The target is a lumazine-binding protein from Alphaproteobacteria, possibly one domain of a longer chain. Its site combines a helical stretch (D51, E52, P55, I56, A58, K59), strand residues (R36, Y37, V46, N47, L48, R96) and a loop (E43, E44, L45). The binder is a nanobody, numbered sequentially along its chain rather than by an antibody scheme. Every structure and binding outcome here is computed, with nothing measured.

Target sequence: MSDDYRAVAQQLKTYFNGLHYSDTVLLRRVLHPKARYVTATGEELVNLSMDEYLPIVAKRASPASRGEERKDEIVSIEFAGPKTAFAIVHCAVGERYFTDFLTFIKDRGRWQIISKVFHYDIVTGDTRKREDETCLT

Starting nanobody: QVQLQESGGGLVQAGGSLRLSCKASGIIFRKVLTTWYRQAPGKERELVALIIGPDISATVDSVKGRFTISRDNVQNTVYLEMNNLKPEDTAVYYCNARRQSTGVSYWGQGTQVTVSS

Edits always name nanobody residues, and each variant is built on the running best and compared with it.

What does A58G do in CDR2?

Result: It is predicted to strengthen binding and becomes the running best. Alanine rests against target P55 and I56, while glycine only grazes them and K59. Nanobody S57 also loses its backbone hydrogen bond to target K59. Contacts don't explain the gain, though glycine may let the backbone settle more comfortably.

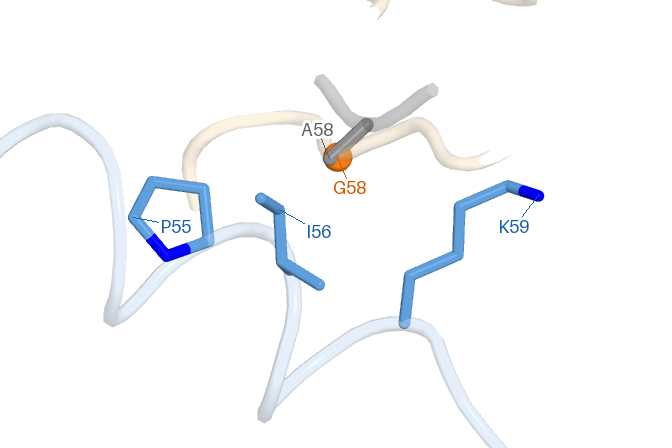
A58G beside target P55, I56 and K59, with the old side chain gray, the new one orange and target residues blue. These views use one predicted model apiece and draw its polar contacts as dashes; the text goes by what most predictions agree on, which may be fewer bonds.

How does G103L fare in CDR3?

Result: The score is essentially unchanged, and the edit is set aside. Leucine reaches target N47 where glycine has no stable contact, and nanobody K31 settles against target E44. These additions bring no clear advantage.

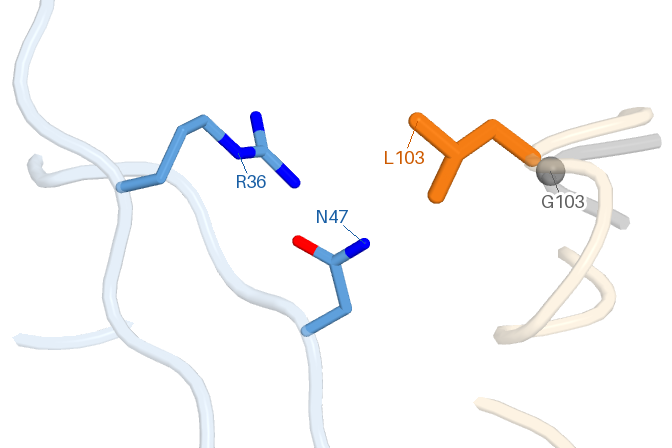
G103L with target R36 and N47.

What happens with L33Y, I56P, S57R and R98S together?

Result: The variant scores far below the running best and cannot be placed reliably. The edits remove nanobody R98's salt bridge to target E52, alter two hydrophobic contacts and put a positive charge at a position facing target K59. Any of these could contribute.

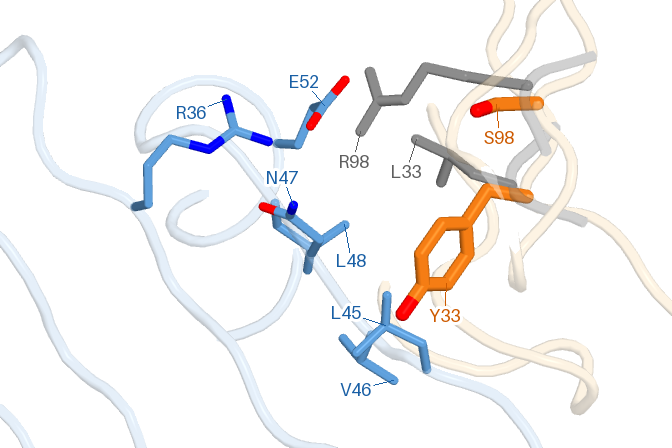
L33Y and R98S laid onto the earlier design's pose, near target N47, L48 and E52.

What about L50N, P54S, I56Y and T59I, all in CDR2?

Result: The modelled interface deteriorates sharply, leaving the pose uncertain. In the running best, nanobody L50 lies against target E52 and I56, and nanobody I56 against target I56, T134 and L136. Polar asparagine and bulky tyrosine may suit this patch poorly, but neither is tested alone.

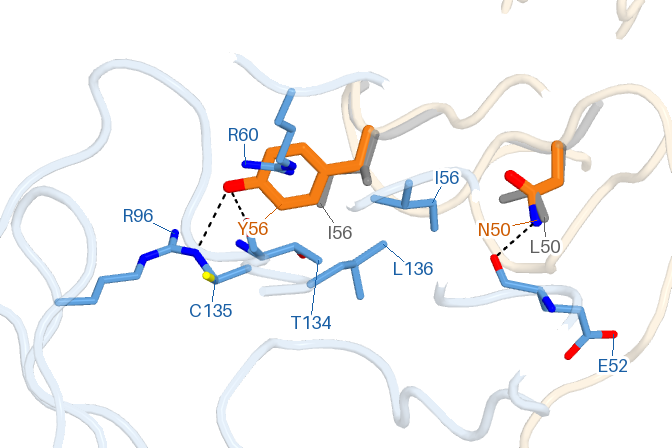
I56Y and L50N among target E52, I56, T134 and L136.

How does K31T in CDR1 combine with P54A in CDR2?

Result: The pair scores about level with the running best and is not kept. Threonine sits closer against target E44 than lysine does, and nanobody R30 gains a salt bridge to target E43. Alanine gives up proline's faint contact with target T134.

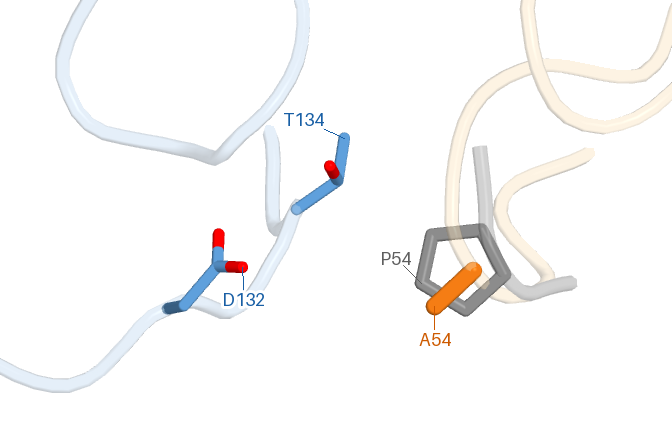
P54A near target D132 and T134.

What follows from S57G in CDR2 with Q100S in CDR3?

Result: The pair is predicted to impair binding severely, and no dependable pose emerges. Nanobody S57 normally hydrogen-bonds to target K59, while Q100 touches target L45 and hydrogen-bonds to the backbone of N47. Shortening both may loosen separate anchors at once.

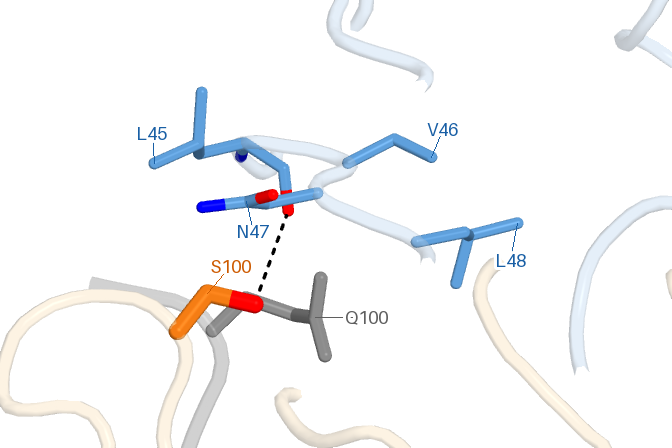
Q100S beside target L45, V46, N47 and L48.

What does I56W do by itself in CDR2?

Result: It is far inferior by the score. Tryptophan keeps contact with target I56 but trades T134 and L136 for Y37 and V46. Elsewhere, nanobody L50 gains target P55, Q100 gains N47, and framework L47 loses E52. The large ring may force a less favorable seating despite the new contacts.

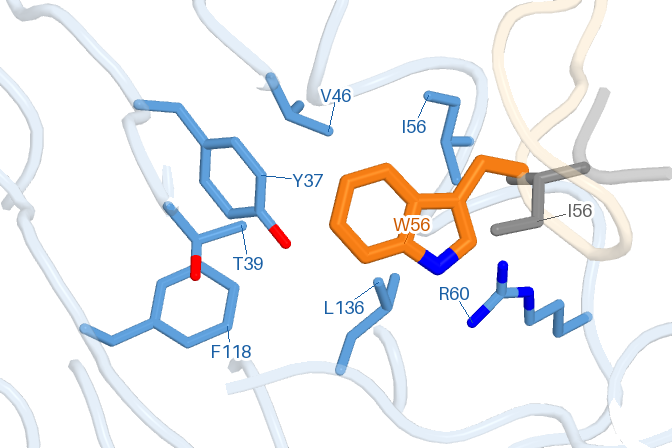
I56W among target Y37, V46, I56 and L136.

And I56M with its neighbor S57D?

Result: The modelled interface improves, and both edits join the running best. Aspartate replaces serine's hydrogen bond to target K59 with a salt bridge and close packing. Methionine retains target I56 but releases T134 and L136, while nanobody L50 gains target P55 and L47 loses E52. Charge pairing is a plausible cause, although methionine's flexibility could also help.

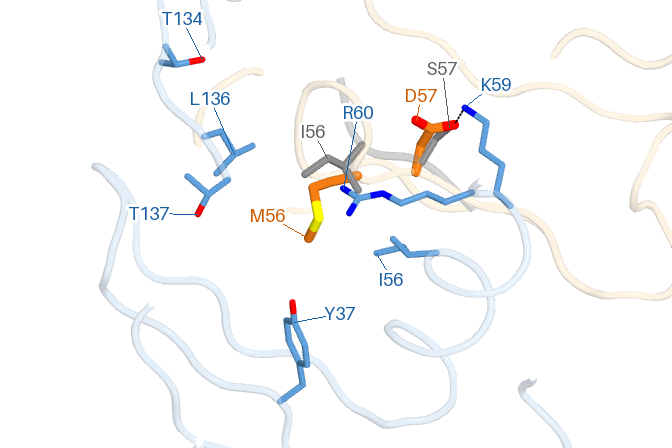
I56M and S57D with target I56, K59, T134 and L136.

What does K31R do in CDR1?

Result: Predicted binding holds roughly steady, so the running best stands. Both side chains lie against target E44, and arginine adds a salt bridge. An exposed charge pair competes with water, which may limit its value.

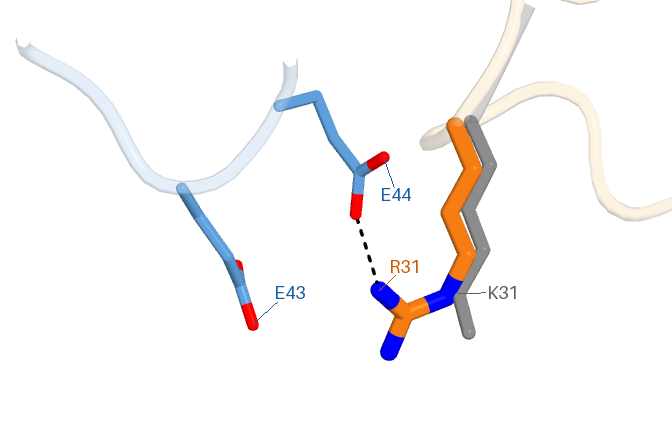
K31R beside target E43 and E44.

How do L33R, L50Y, M56H and R98Y fare across the three CDRs?

Result: They score far below the running best, with no trustworthy placement. Nanobody L33, L50 and R98 all meet target E52, so its surroundings change wholesale, including the loss of R98's salt bridge. Histidine also puts a polar ring at the position facing target I56. The blame cannot be divided.

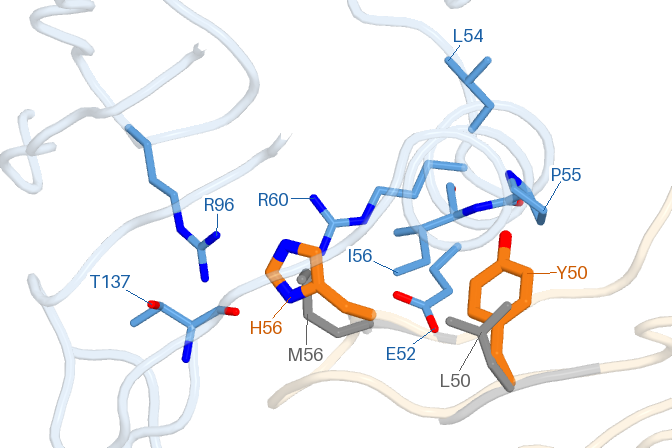
M56H and L50Y laid onto the earlier design's pose, near target E52, P55 and I56.

What about R30E, L33I, L50F and I52L?

Result: This set is predicted to weaken binding greatly, and its position on the target is unresolved. The hydrophobic swaps reshape side chains that fit against target V46, L48, E52 and the helix beyond, so shape may matter as much as greasiness. R30E also puts a negative charge at a position near target D132 and E133.

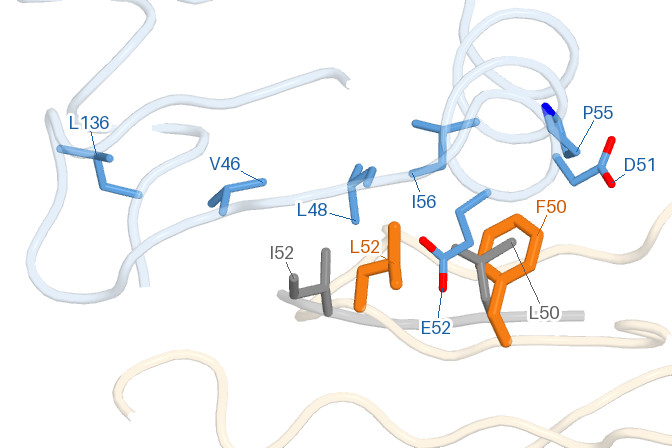
L50F and I52L near target V46, L48, E52 and I56.

What comes of P54G, D57E, T59P and R98K?

Result: The variant is far inferior by the score. Yet nanobody E57 still forms a salt bridge with target K59, and K98 with E52, although lysine loses arginine's hydrogen bond to the target N47 backbone. The new proline touches target K59, and the glycine has no stable contact. Removing one proline and adding another could disturb CDR2's shape.

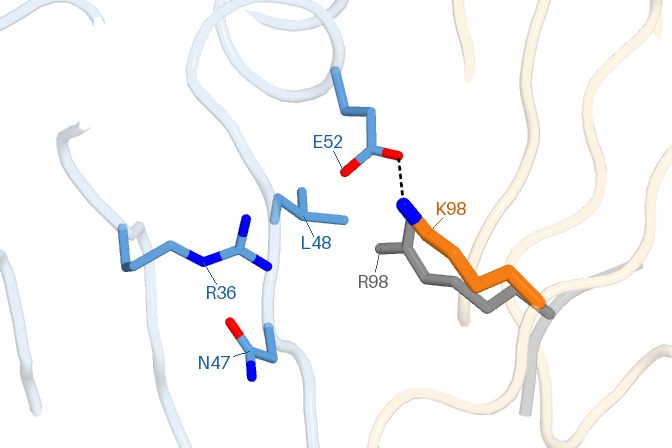
R98K with target R36, N47, L48 and E52.

How do R30K, L50K, D57G and Q100E work together?

Result: The modelled interface deteriorates badly, and the pose becomes unreliable. Glycine cannot keep the salt bridge to target K59, and lysine brings charge into leucine's place against target E52, P55 and I56. Glutamate lacks the amide that lets glutamine donate a hydrogen bond to the target N47 backbone. All are plausible costs.

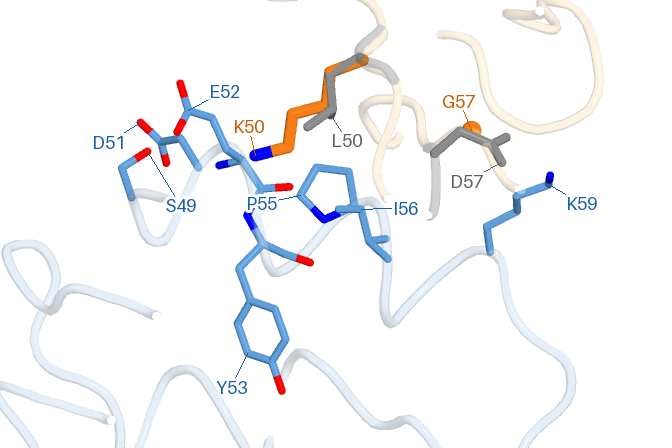
D57G and L50K laid onto the earlier design's pose, near target E52, P55, I56 and K59.

What happens when K31R, D57E, R98K and G103L are combined?

Result: The combination is predicted to improve binding and becomes the running best. Nanobody R31, E57 and K98 form salt bridges with target E44, K59 and E52 respectively, and L103 meets N47. Lysine gives up arginine's hydrogen bond but avoids its like-charge encounter with target R36. Nanobody R30 gains a salt bridge to target E43, M56 reaches V46 and Q100 adds a backbone hydrogen bond to N47, while L50 loses P55.

No edit earns the credit individually, and K31R and G103L each make little difference alone. Since D57E and R98K are tolerated here, P54G or T59P becomes the likelier cause of the earlier drop.

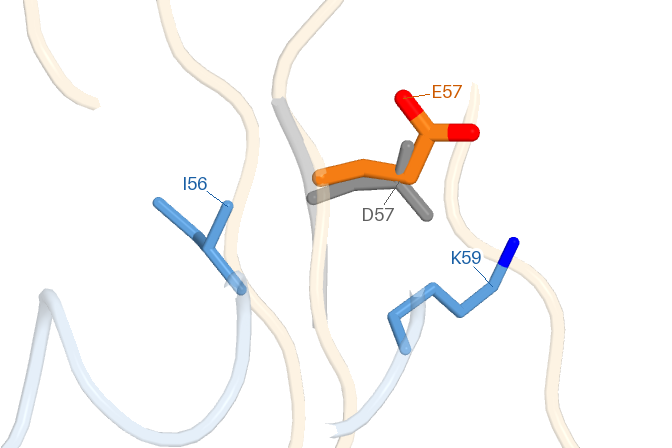
D57E beside target I56 and K59.

What does L50Y do alone in CDR2?

Result: It scores far below the running best, and the nanobody can no longer be placed with confidence. Leucine fits against target E52 and I56, where a larger, rigid ring probably lacks room. Every earlier variant replacing L50 also scores poorly, consistent with a need for leucine's size and hydrophobicity.

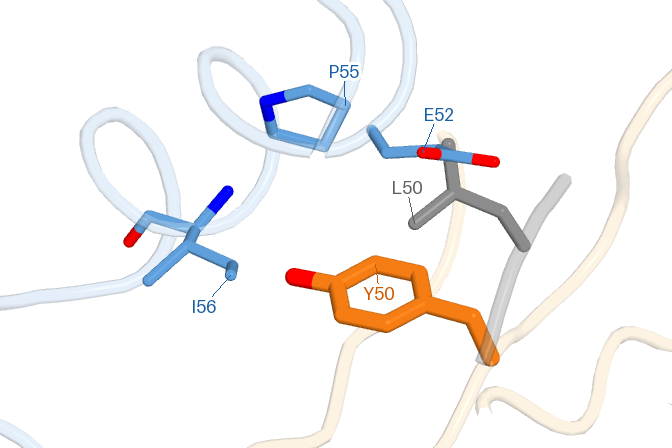
L50Y against target E52, P55 and I56.

What does Q100S do alone in CDR3?

Result: It is predicted to weaken binding. Serine keeps the main-chain hydrogen bond to target N47, still touches L45 and adds a hydrogen bond to L45's backbone. However, glutamine's packing and side-chain hydrogen bond with target N47 disappear, as does nanobody L103's contact there. The longer reach seems to matter.

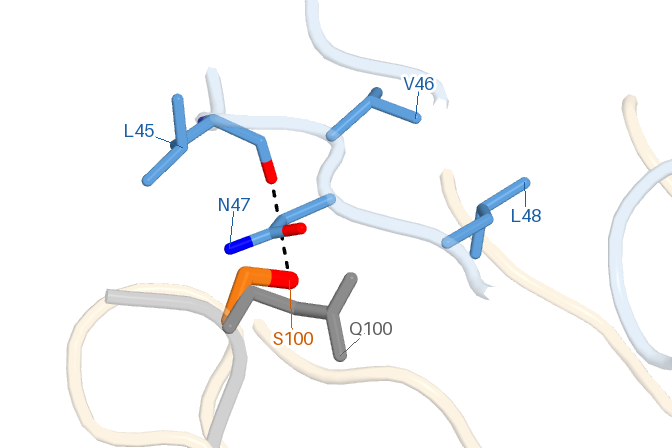
Q100S alongside target L45 and N47.

What about R30Y, R31V, M56I and Q100S?

Result: The variant is far inferior by the score and has no credible pose. It removes the CDR1 salt bridges to target E43 and E44, replaces the methionine touching target V46 and I56, and repeats the unfavorable Q100S. The steeper fall suggests that the other edits add to the damage.

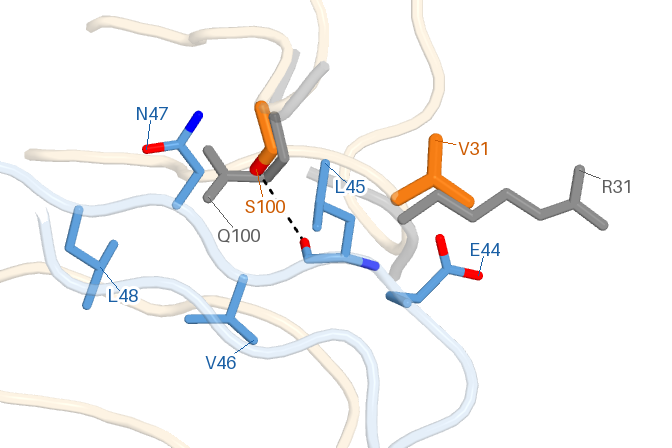
Q100S and R31V near target E44, L45 and N47.

The overall best carries K31R, I56M, S57E (by way of aspartate), A58G, R98K and G103L. It scores far above the starting nanobody, and its interface is predicted with confidence.

Final nanobody: QVQLQESGGGLVQAGGSLRLSCKASGIIFRRVLTTWYRQAPGKERELVALIIGPDMEGTVDSVKGRFTISRDNVQNTVYLEMNNLKPEDTAVYYCNAKRQSTLVSYWGQGTQVTVSS

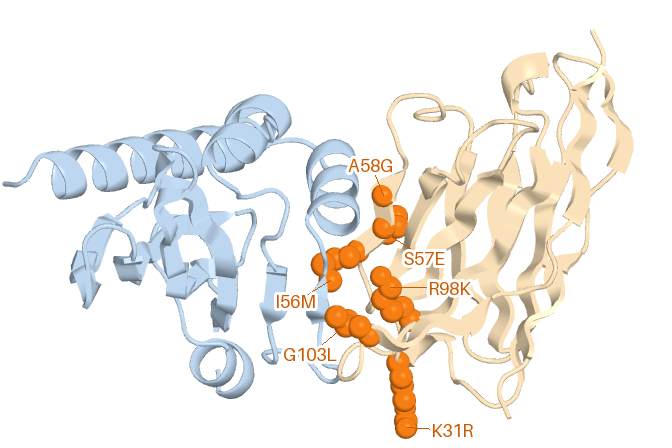
The final complex, with the target pale blue, the nanobody pale orange and side chains that differ from the start as orange spheres.

The predictions favor a hydrophobic center of modest side chains: nanobody L33 against target L48 and E52, L50 against E52 and I56, I52 against V46, and flexible M56 against V46 and I56. Glycine is preferred to alanine at nanobody position 58.

Around that center, the favored design matches charges. Nanobody R30 and R31 face target E43 and E44, K98 faces E52, an acid at position 57 faces K59, and D55 faces R96. Nanobody Q100 supplies a long amide that hydrogen-bonds to the target N47 backbone, with L103 packed alongside, and framework K64 hydrogen-bonds to the backbone of target A58.

The clearest things to avoid, by the predictions, are tyrosine at nanobody position 50, tryptophan at 56 and serine at 100. Combined edits also suggest caution about stripping the charge pairs or moving prolines within CDR2. An extra contact does not by itself promise better predicted binding.